# Fitting a nanobody to a Lactobacillus RelE/StbE toxin

An arginine on a loop just beyond a helix marks this binding site, offering a partner both a positive charge and a long side chain to lie against. It belongs to the target, a RelE/StbE family mRNA interferase toxin from a Lactobacillus type II toxin-antitoxin system.

Target sequence: MRIKFTPLYKKSLKKLKKKHYNLQLLDECVTAIVTRDKKLLKKHKAHKLTNYYELHIQNDWLLEYTFDKNTGELILILIDTGNHDDLKRKKY

Starting nanobody: QLQLVETGGGLVKPGGSLRLSCVVSGFTVSDHLMAWVRQAPGKELEWVSDIYARNGNTYYADSVKGRFTISTDNAKNTLYLQMSSLKPEDTAVYYCARIDIIADRFEYYWGQGTQVTVSS

Folding the sequences together gives this model.
Amino acid sequence: MRIKFTPLYKKSLKKLKKKHYNLQLLDECVTAIVTRDKKLLKKHKAHKLTNYYELHIQNDWLLEYTFDKNTGELILILIDTGNHDDLKRKKY
Amino acid sequence: QLQLVETGGGLVKPGGSLRLSCVVSGFTVSDHLMAWVRQAPGKELEWVSDIYARNGNTYYADSVKGRFTISTDNAKNTLYLQMSSLKPEDTAVYYCARIDIIADRFEYYWGQGTQVTVSS
Repeated sequence: MRIKFTPLYKKSLKKLKKKHYNLQLLDECVTAIVTRDKKLLKKHKAHKLTNYYELHIQNDWLLEYTFDKNTGELILILIDTGNHDDLKRKKY
Repeated sequence: QLQLVETGGGLVKPGGSLRLSCVVSGFTVSDHLMAWVRQAPGKELEWVSDIYARNGNTYYADSVKGRFTISTDNAKNTLYLQMSSLKPEDTAVYYCARIDIIADRFEYYWGQGTQVTVSS
């Protein structure tokens, strides 16, 4: 499974790096998605919304992602990440 | 020093079988996401299969599902790809890979590849 990063995800990630978020937790959650770890995904409350998936890295830290199929290959798209206020602001 | 060494490729007739092996050194195969990726002549890389031995989960591309089986042997620190019902479309160089996910990038550690040729 290939992974793509949106410009929005990259921008948000730079913000989290400046705030010294523990990016190892993000890496573990992305690994759980790619490896289809049902137990970890359930623990992180991974769920499908209308157009994308969301999981909780921590209480106020979310990851938004989706899947695309290109040329018979499944591609994971990391859409955005951040706290509820950051993600809520962009949706409105 | 990380090394991944693929073996077991060769020439086989359609409908035949092969088992590819990837012996790794410098890391434990069961601690990482491991994959088989192939490149047919003049084509882009195609993700064939992956395994995460920590949770036992596997993935197969639609083109190989039901014909190929990925596995690991922790005692030998080896990744396998059992291929059956081989088709001419399976002709490619097959690479063993370790995949690391590091926040904003996806890092591959590759072997040299092994040639699989399926021909009458």

Every structure and binding effect here is computed rather than measured. Residues are numbered sequentially along each chain, with no antibody scheme.

At the start, the nanobody's CDR2 loop meets target Thr31 and the stretch from Thr35 through Arg36 to Asp37. CDR3 lies across the target's helices and reaches its N-terminal strand. Each mutant carries one or more swaps in the nanobody and is compared with the parent sequence, the best design so far.

## The N-terminal strand and the Arg36 loop

What happens when Phe106, in CDR3, changes to Gln?

Prediction: Binding is stronger, and this mutant becomes the parent sequence. Phe106 rests only against target Ile3, whereas Gln106 lies along Arg2, Ile3 and Phe5 and hydrogen-bonds to the backbone of Met1 and Ile3. The nanobody's Asp104 loses its salt bridge to target Lys17. A slimmer side chain may suit this strand, so the gain need not come from the new hydrogen bonds.

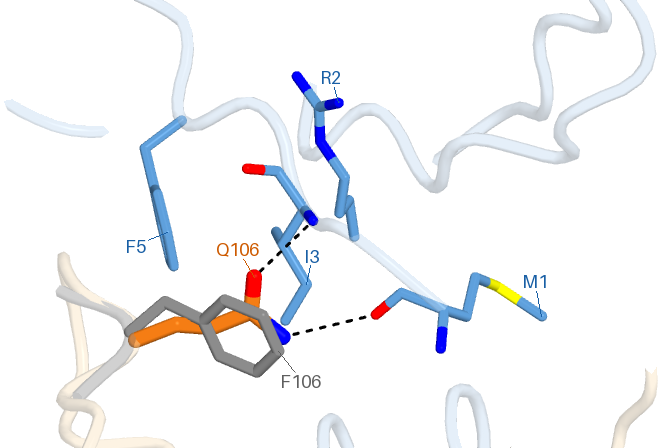
Phe106 to Gln beside target Met1, Arg2, Ile3 and Phe5, with the old side chain gray, the new one orange and the target's residues blue. Throughout, dashed lines are the polar contacts of just the one model drawn; a bond that most other predictions lack is treated as absent in the text.

How does the nanobody fare with Tyr59 to Lys in CDR2 and Arg105 to Gln in CDR3?

Prediction: The calculation strongly disfavors the pair. Like the tyrosine, Lys59 lies against target Arg36, and it adds a hydrogen bond to the backbone of Val34. Position 105 only grazes target Phe5 with either side chain. Placing a positive lysine beside an arginine is a plausible cost, though neither swap is tested alone.

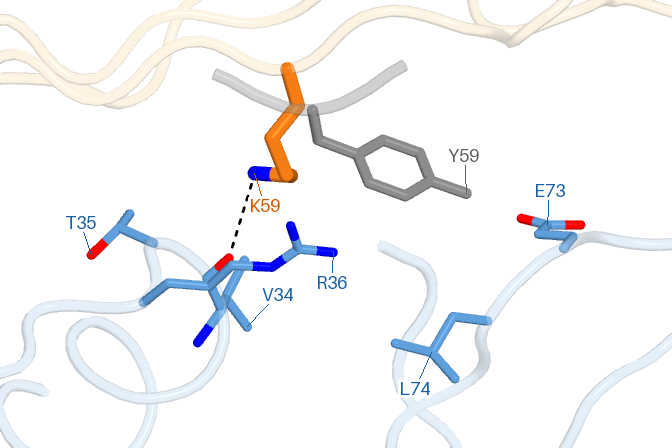
Tyr59 to Lys, with target Val34, Thr35, Arg36, Glu73 and Leu74.

What does Gln106 to Val do?

Prediction: Binding is about the same, and the parent sequence keeps Gln106. Valine still touches target Ile3 and Phe5, but its side chain cannot hydrogen-bond to the target's backbone. This suggests that compact nonpolar packing serves as well as glutamine's bonds.

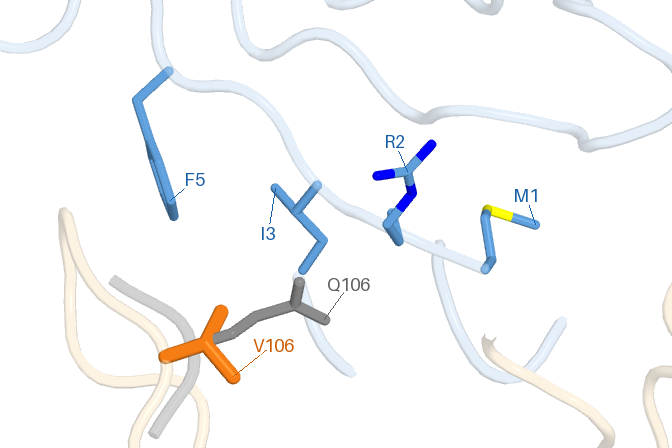
Gln106 to Val, with target Met1, Arg2, Ile3 and Phe5.

What follows from Thr58 to Gln in CDR2 together with Arg105 to Leu?

Prediction: The complex is about as stable as before, and neither swap is kept. Position 58 has no lasting contact with the target in either form, and Leu105 brushes target Phe5 as the arginine does. Nearby, the nanobody's Asp104 gains contact with target Phe5 while its Ala103 leaves target Leu13. Both swapped positions appear peripheral.

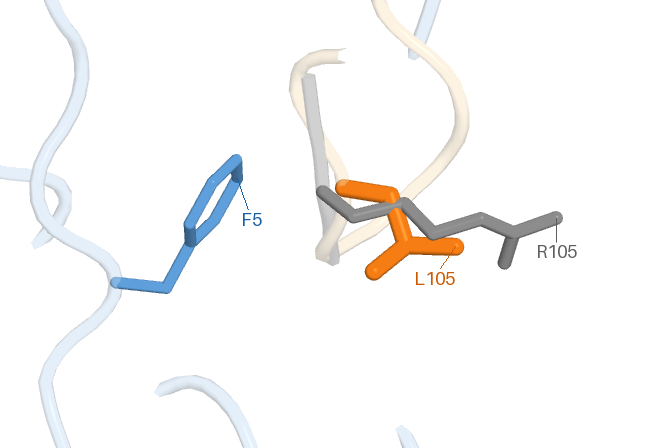
Arg105 to Leu, with target Phe5.

What if Leu33 in CDR1 changes to Gln, and Asn57 in CDR2 to Asp?

Prediction: Binding is far weaker. Asn57 hydrogen-bonds to the backbone of target Thr35 and Arg36, while Asp57 merely rests against Thr35. Position 33 stays at the fringe, its faint contacts shifting from target Val34 and Thr35 to Met1 and Val34. The nanobody's Tyr52 also loses target Thr31, and its Asn55 loses a hydrogen bond to target Thr35. Aspartate lacks the amide's hydrogen-bond donor, which may loosen CDR2, but the swap at 33 could share the blame.

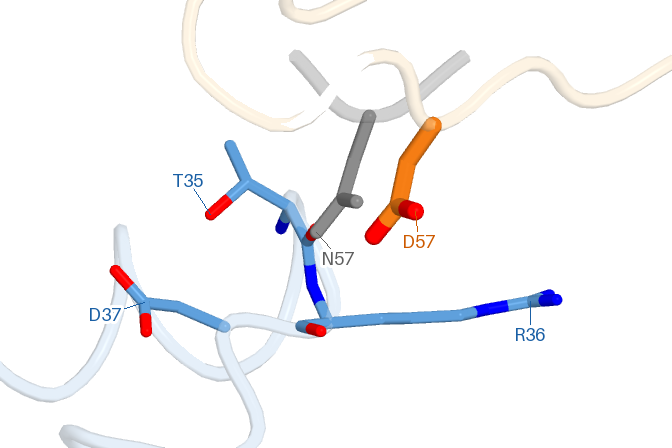
Asn57 to Asp, with target Thr35, Arg36 and Asp37.

## CDR3 across the helices and strand

How does the complex respond to Ala103 to Tyr, in the middle of CDR3?

Prediction: The calculation has no real preference, so Ala103 stays. The hydrogen bonds to target Tyr9 and Asp27 come from this residue's backbone and survive the swap. The ring keeps contact with target Leu13 and also reaches Lys17, Leu23 and Asp27, so covering more surface does not necessarily help.

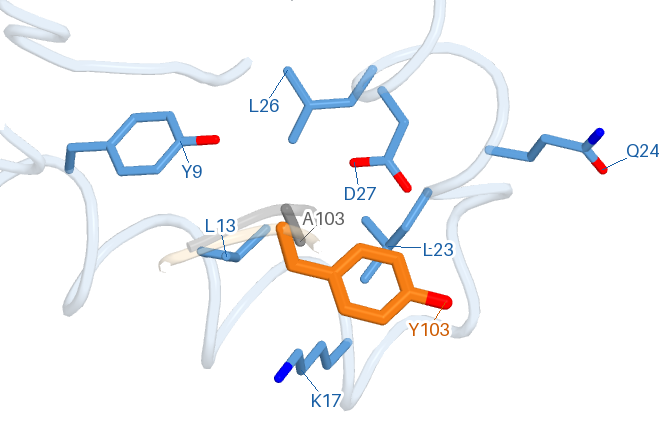
Ala103 to Tyr among target residues including Tyr9, Leu13, Lys17, Leu23 and Asp27.

What is the effect of Ile101 to His, earlier in the same loop?

Prediction: Binding hardly changes, and Ile101 remains. Isoleucine sits on a largely nonpolar patch formed by target Ile3, Val30, Thr31 and Val34. Histidine keeps all of these but Thr31, so its more polar ring seems to cover the patch adequately.

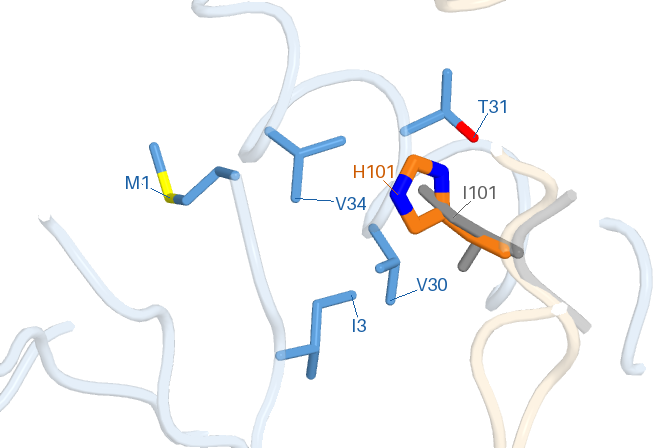
Ile101 to His, with target Met1, Ile3, Val30, Thr31 and Val34.

What comes of Asp104 to Glu, also in CDR3?

Prediction: The mutant is about level with the parent sequence and is not kept. The longer acid stays against target Leu13 and forms a salt bridge with Lys17. Such a bridge may gain little once the charges shed water and the flexible side chains are held still.

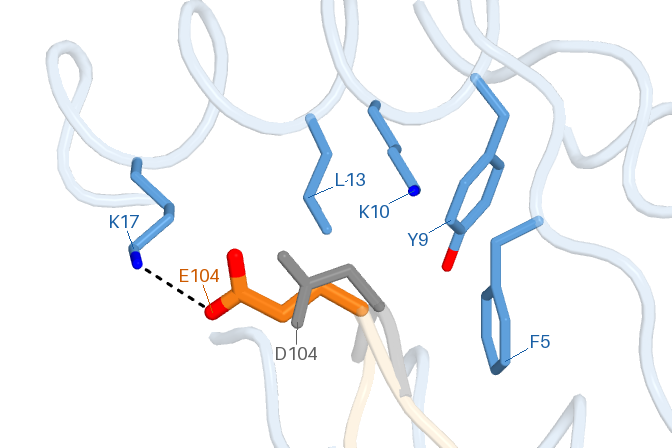
Asp104 to Glu, with target Phe5, Tyr9, Lys10, Leu13 and Lys17.

And what about Asp104 to Ala combined with Gln106 to Thr?

Prediction: The pair neither stabilizes nor destabilizes the complex appreciably, and the parent sequence stands. Ala104 touches target Tyr9 in place of Leu13, and Thr106 keeps only its packing against target Ile3. The nanobody's Ala103 loses target Tyr9 and Leu13, while its Tyr59 and Asp62 gain hydrogen bonds to the target backbone at Leu74 and Gly72, respectively. These losses and gains may offset each other.

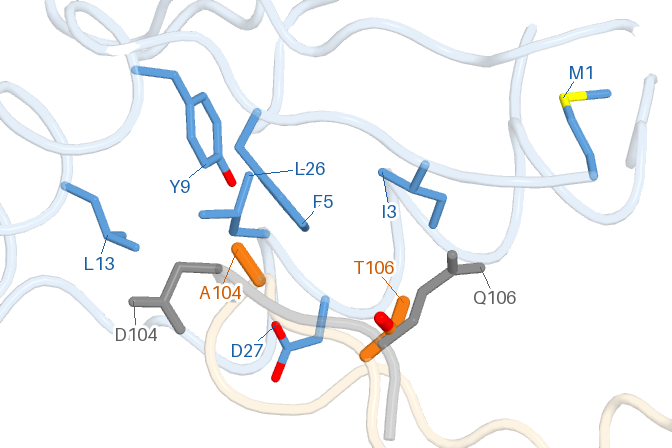
Gln106 to Thr and Asp104 to Ala, with target residues including Met1, Ile3, Phe5, Tyr9 and Leu13.

How does Gln106 to Met compare?

Prediction: Binding is essentially unchanged, so Gln106 stays. Methionine has a similar length and follows target Arg2, Ile3 and Phe5 without the hydrogen bonds to the backbone. As with valine, fit appears to matter more here than polarity.

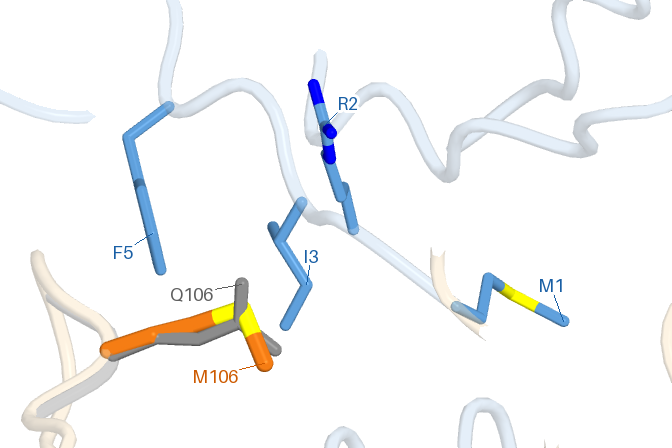
Gln106 to Met, with target Met1, Arg2, Ile3 and Phe5.

## CDR3 and the edge of CDR2

What happens with Asn55 to Glu in CDR2 plus Asp104 to Tyr?

Prediction: These swaps destabilize the complex. Asn55 hydrogen-bonds to target Thr35, whereas Glu55 loses that bond and puts a negative charge near target Asp37. Tyr104 touches target Leu13 as the aspartate does. The nanobody's Tyr52 and Gln106 also lose contact with target Thr31 and Phe5, respectively. Repulsion between the acids is a likely contributor, although this mutant does not isolate it.

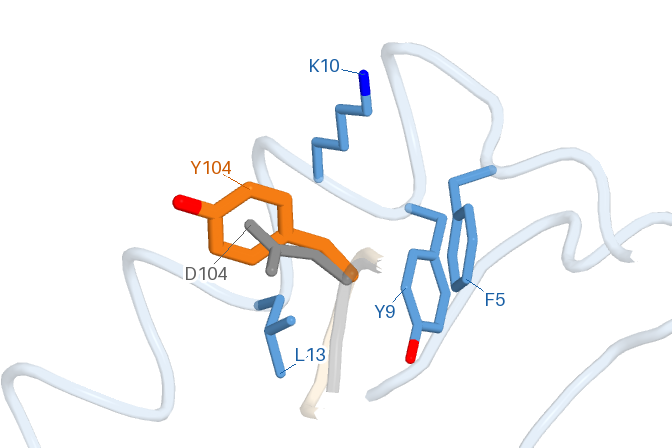
Asp104 to Tyr, with target Phe5, Tyr9, Lys10 and Leu13.

Where do Arg105 to Ser and Gln106 to Tyr leave the design?

Prediction: Binding is much weaker. Ser105 skims target Phe5, as the arginine does. Tyr106 keeps the hydrogen bond to the backbone of target Met1 and lies against Arg2 and Ile3, but loses the bond to Ile3 and the contact with Phe5. Since phenylalanine also trails glutamine here, an aromatic ring may be awkward beside the strand, though the serine's share is not separated out.

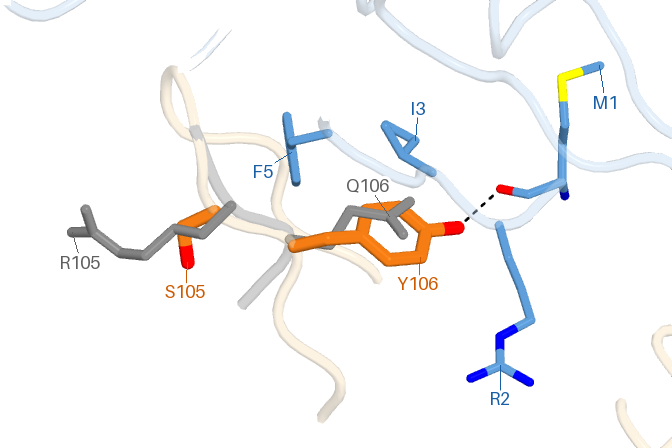
Gln106 to Tyr and Arg105 to Ser, with target Met1, Arg2, Ile3 and Phe5.

What results from Ile101 to Ser alongside Asp104 to Phe?

Prediction: The calculation rates the mutant about the same, and neither swap is carried forward. Ser101 gives up the nonpolar patch and only brushes target Asp27, while Phe104 spreads over target Leu13, Leu23 and Asp27. Other contacts rearrange: the nanobody's Tyr59 moves from target Arg36 to Met1, its Ile102 meets target Ile3, and its Gln106 loses the bond to target Met1. New packing may compensate for the missing isoleucine.

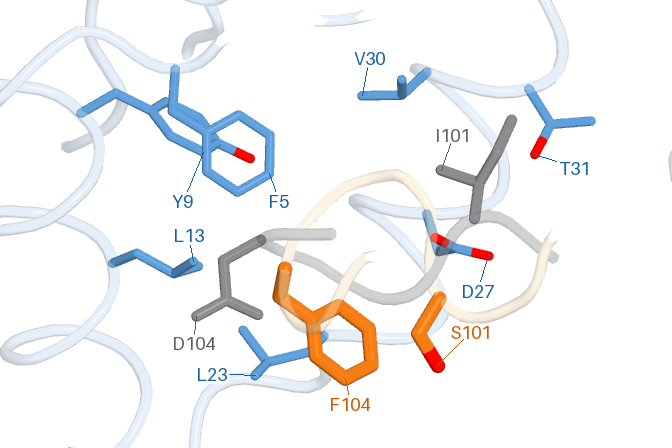
Asp104 to Phe and Ile101 to Ser, with target residues including Leu13, Leu23, Asp27, Val30 and Thr31.

How do Ile102 to Ser and Arg105 to Ser, both in CDR3, affect the complex?

Prediction: The calculation favors this mutant, which becomes the parent sequence. Ile102 only grazes target Asp27, Ser102 adds equally faint contacts with Phe5 and Val30, and position 105 still skims Phe5. The clearer changes lie elsewhere. The nanobody's Asp50 and Asp104 form salt bridges with target Arg36 and Lys17, its Ala103 shifts from target Leu13 to Leu26, and its Ile101 releases target Ile3 and Thr31. The serines' own contacts do not explain the gain, but together they may let the loop settle differently.

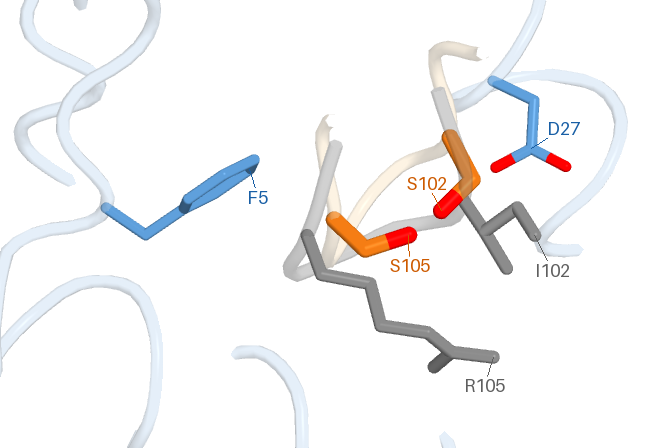
Ile102 to Ser and Arg105 to Ser, with target Phe5 and Asp27.

## Around the target's Thr35 and Arg36

What does Leu33 to Ser do in CDR1?

Prediction: Binding is weaker, so Leu33 stays. Both side chains make only glancing contact with target Val34 and Thr35. Elsewhere, the nanobody's Asn55 and Gln106 lose hydrogen bonds to target Thr35 and Met1, and its Asp104 leaves target Leu13, although its Asp50 and Ile101 gain contacts with target Met1 and Ile3. Leucine may act indirectly by supporting the neighboring loops.

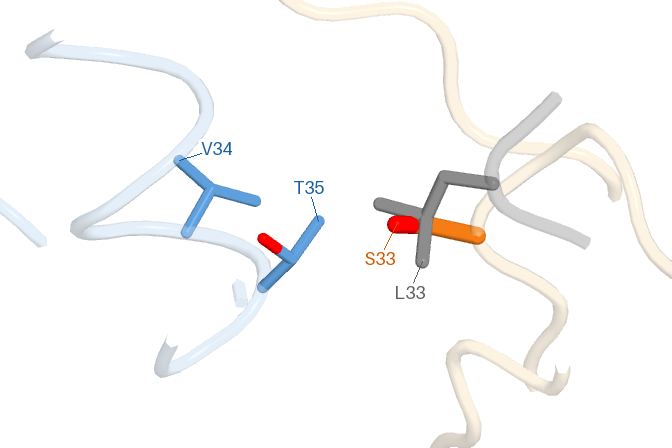
Leu33 to Ser, with target Val34 and Thr35.

What if Asp50 in CDR2 changes to Gly, and Gln106 to Tyr?

Prediction: The complex is greatly destabilized. In the parent sequence, Asp50 pairs with target Arg36 and Gln106 bonds to the backbone of target Met1 and Ile3. The mutant cannot be placed reliably on the target, so its contacts are unknown. Removing the acid and adding a ring beside the strand could both contribute.

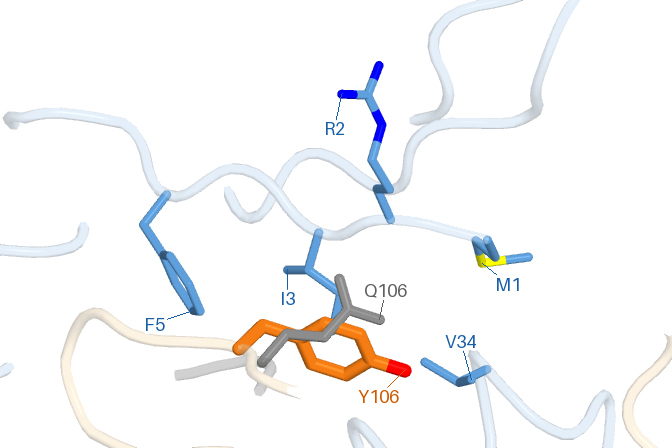
Gln106 to Tyr, with target Met1, Arg2, Ile3, Phe5 and Val34.

How does CDR2 respond to Asn55 to Glu with Asn57 to Asp?

Prediction: This pair is heavily disfavored by the calculation. The asparagines hydrogen-bond to target Thr35 and the backbone of Arg36, but the mutant's modelled position is too uncertain to show new contacts. Replacing hydrogen-bond donors with acids near target Asp37 is a plausible cause, consistent with the earlier mutants that carry either swap.

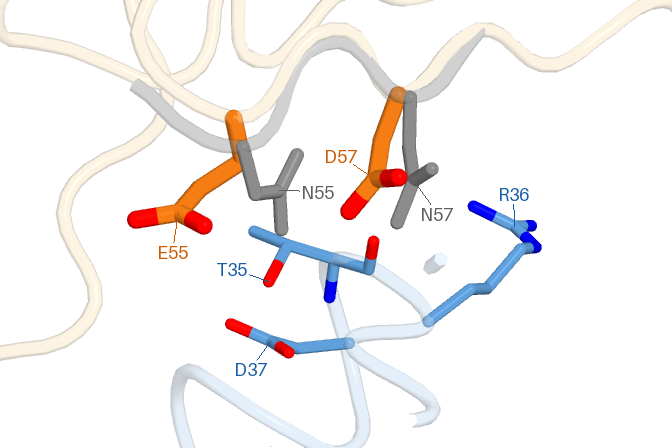
Asn57 to Asp and Asn55 to Glu, laid onto the parent sequence's pose, with target Thr35, Arg36 and Asp37.

## The whole interface

The best design of the series carries Ile102 to Ser, Arg105 to Ser and Phe106 to Gln. Its predicted binding is far stronger than that of the starting nanobody, and its interface is modelled with moderate confidence.

Final sequence: QLQLVETGGGLVKPGGSLRLSCVVSGFTVSDHLMAWVRQAPGKELEWVSDIYARNGNTYYADSVKGRFTISTDNAKNTLYLQMSSLKPEDTAVYYCARIDISADSQEYYWGQGTQVTVSS

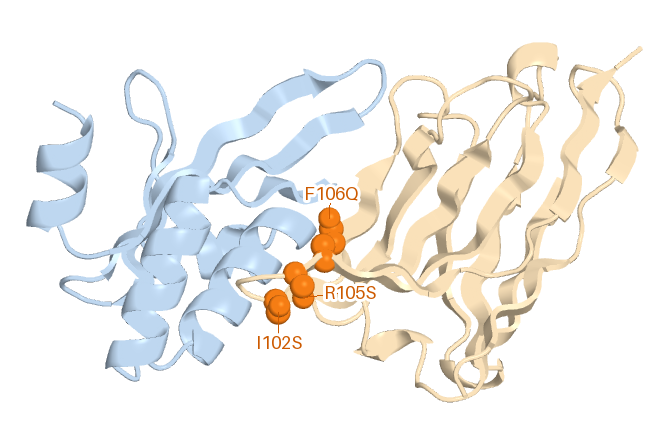
The whole final complex, with the target pale blue, the nanobody pale orange and the side chains that differ from the start as orange spheres.

Around the target's Thr35 and Arg36, the predictions favor a nanobody with neutral amides at 55 and 57, tyrosines at 52 and 59, Asp50 to pair with the arginine, and leucine at 33. Serine at 33 is disfavored on its own. Mutants with acids at 55 or 57, lysine at 59 or glycine at 50 are also disfavored, though each carries a second swap.

Along the target's N-terminal strand, the predictions favor a non-aromatic residue at nanobody position 106. Glutamine, valine and methionine serve about equally, while phenylalanine and probably tyrosine are best avoided. Against the helices, the backbone of nanobody residue 103 bonds to target Tyr9 and Asp27, and the side chains at 101, 103 and 104 tolerate considerable variety. At nanobody positions 102 and 105, which scarcely meet the target, the calculation favors small polar serines introduced together.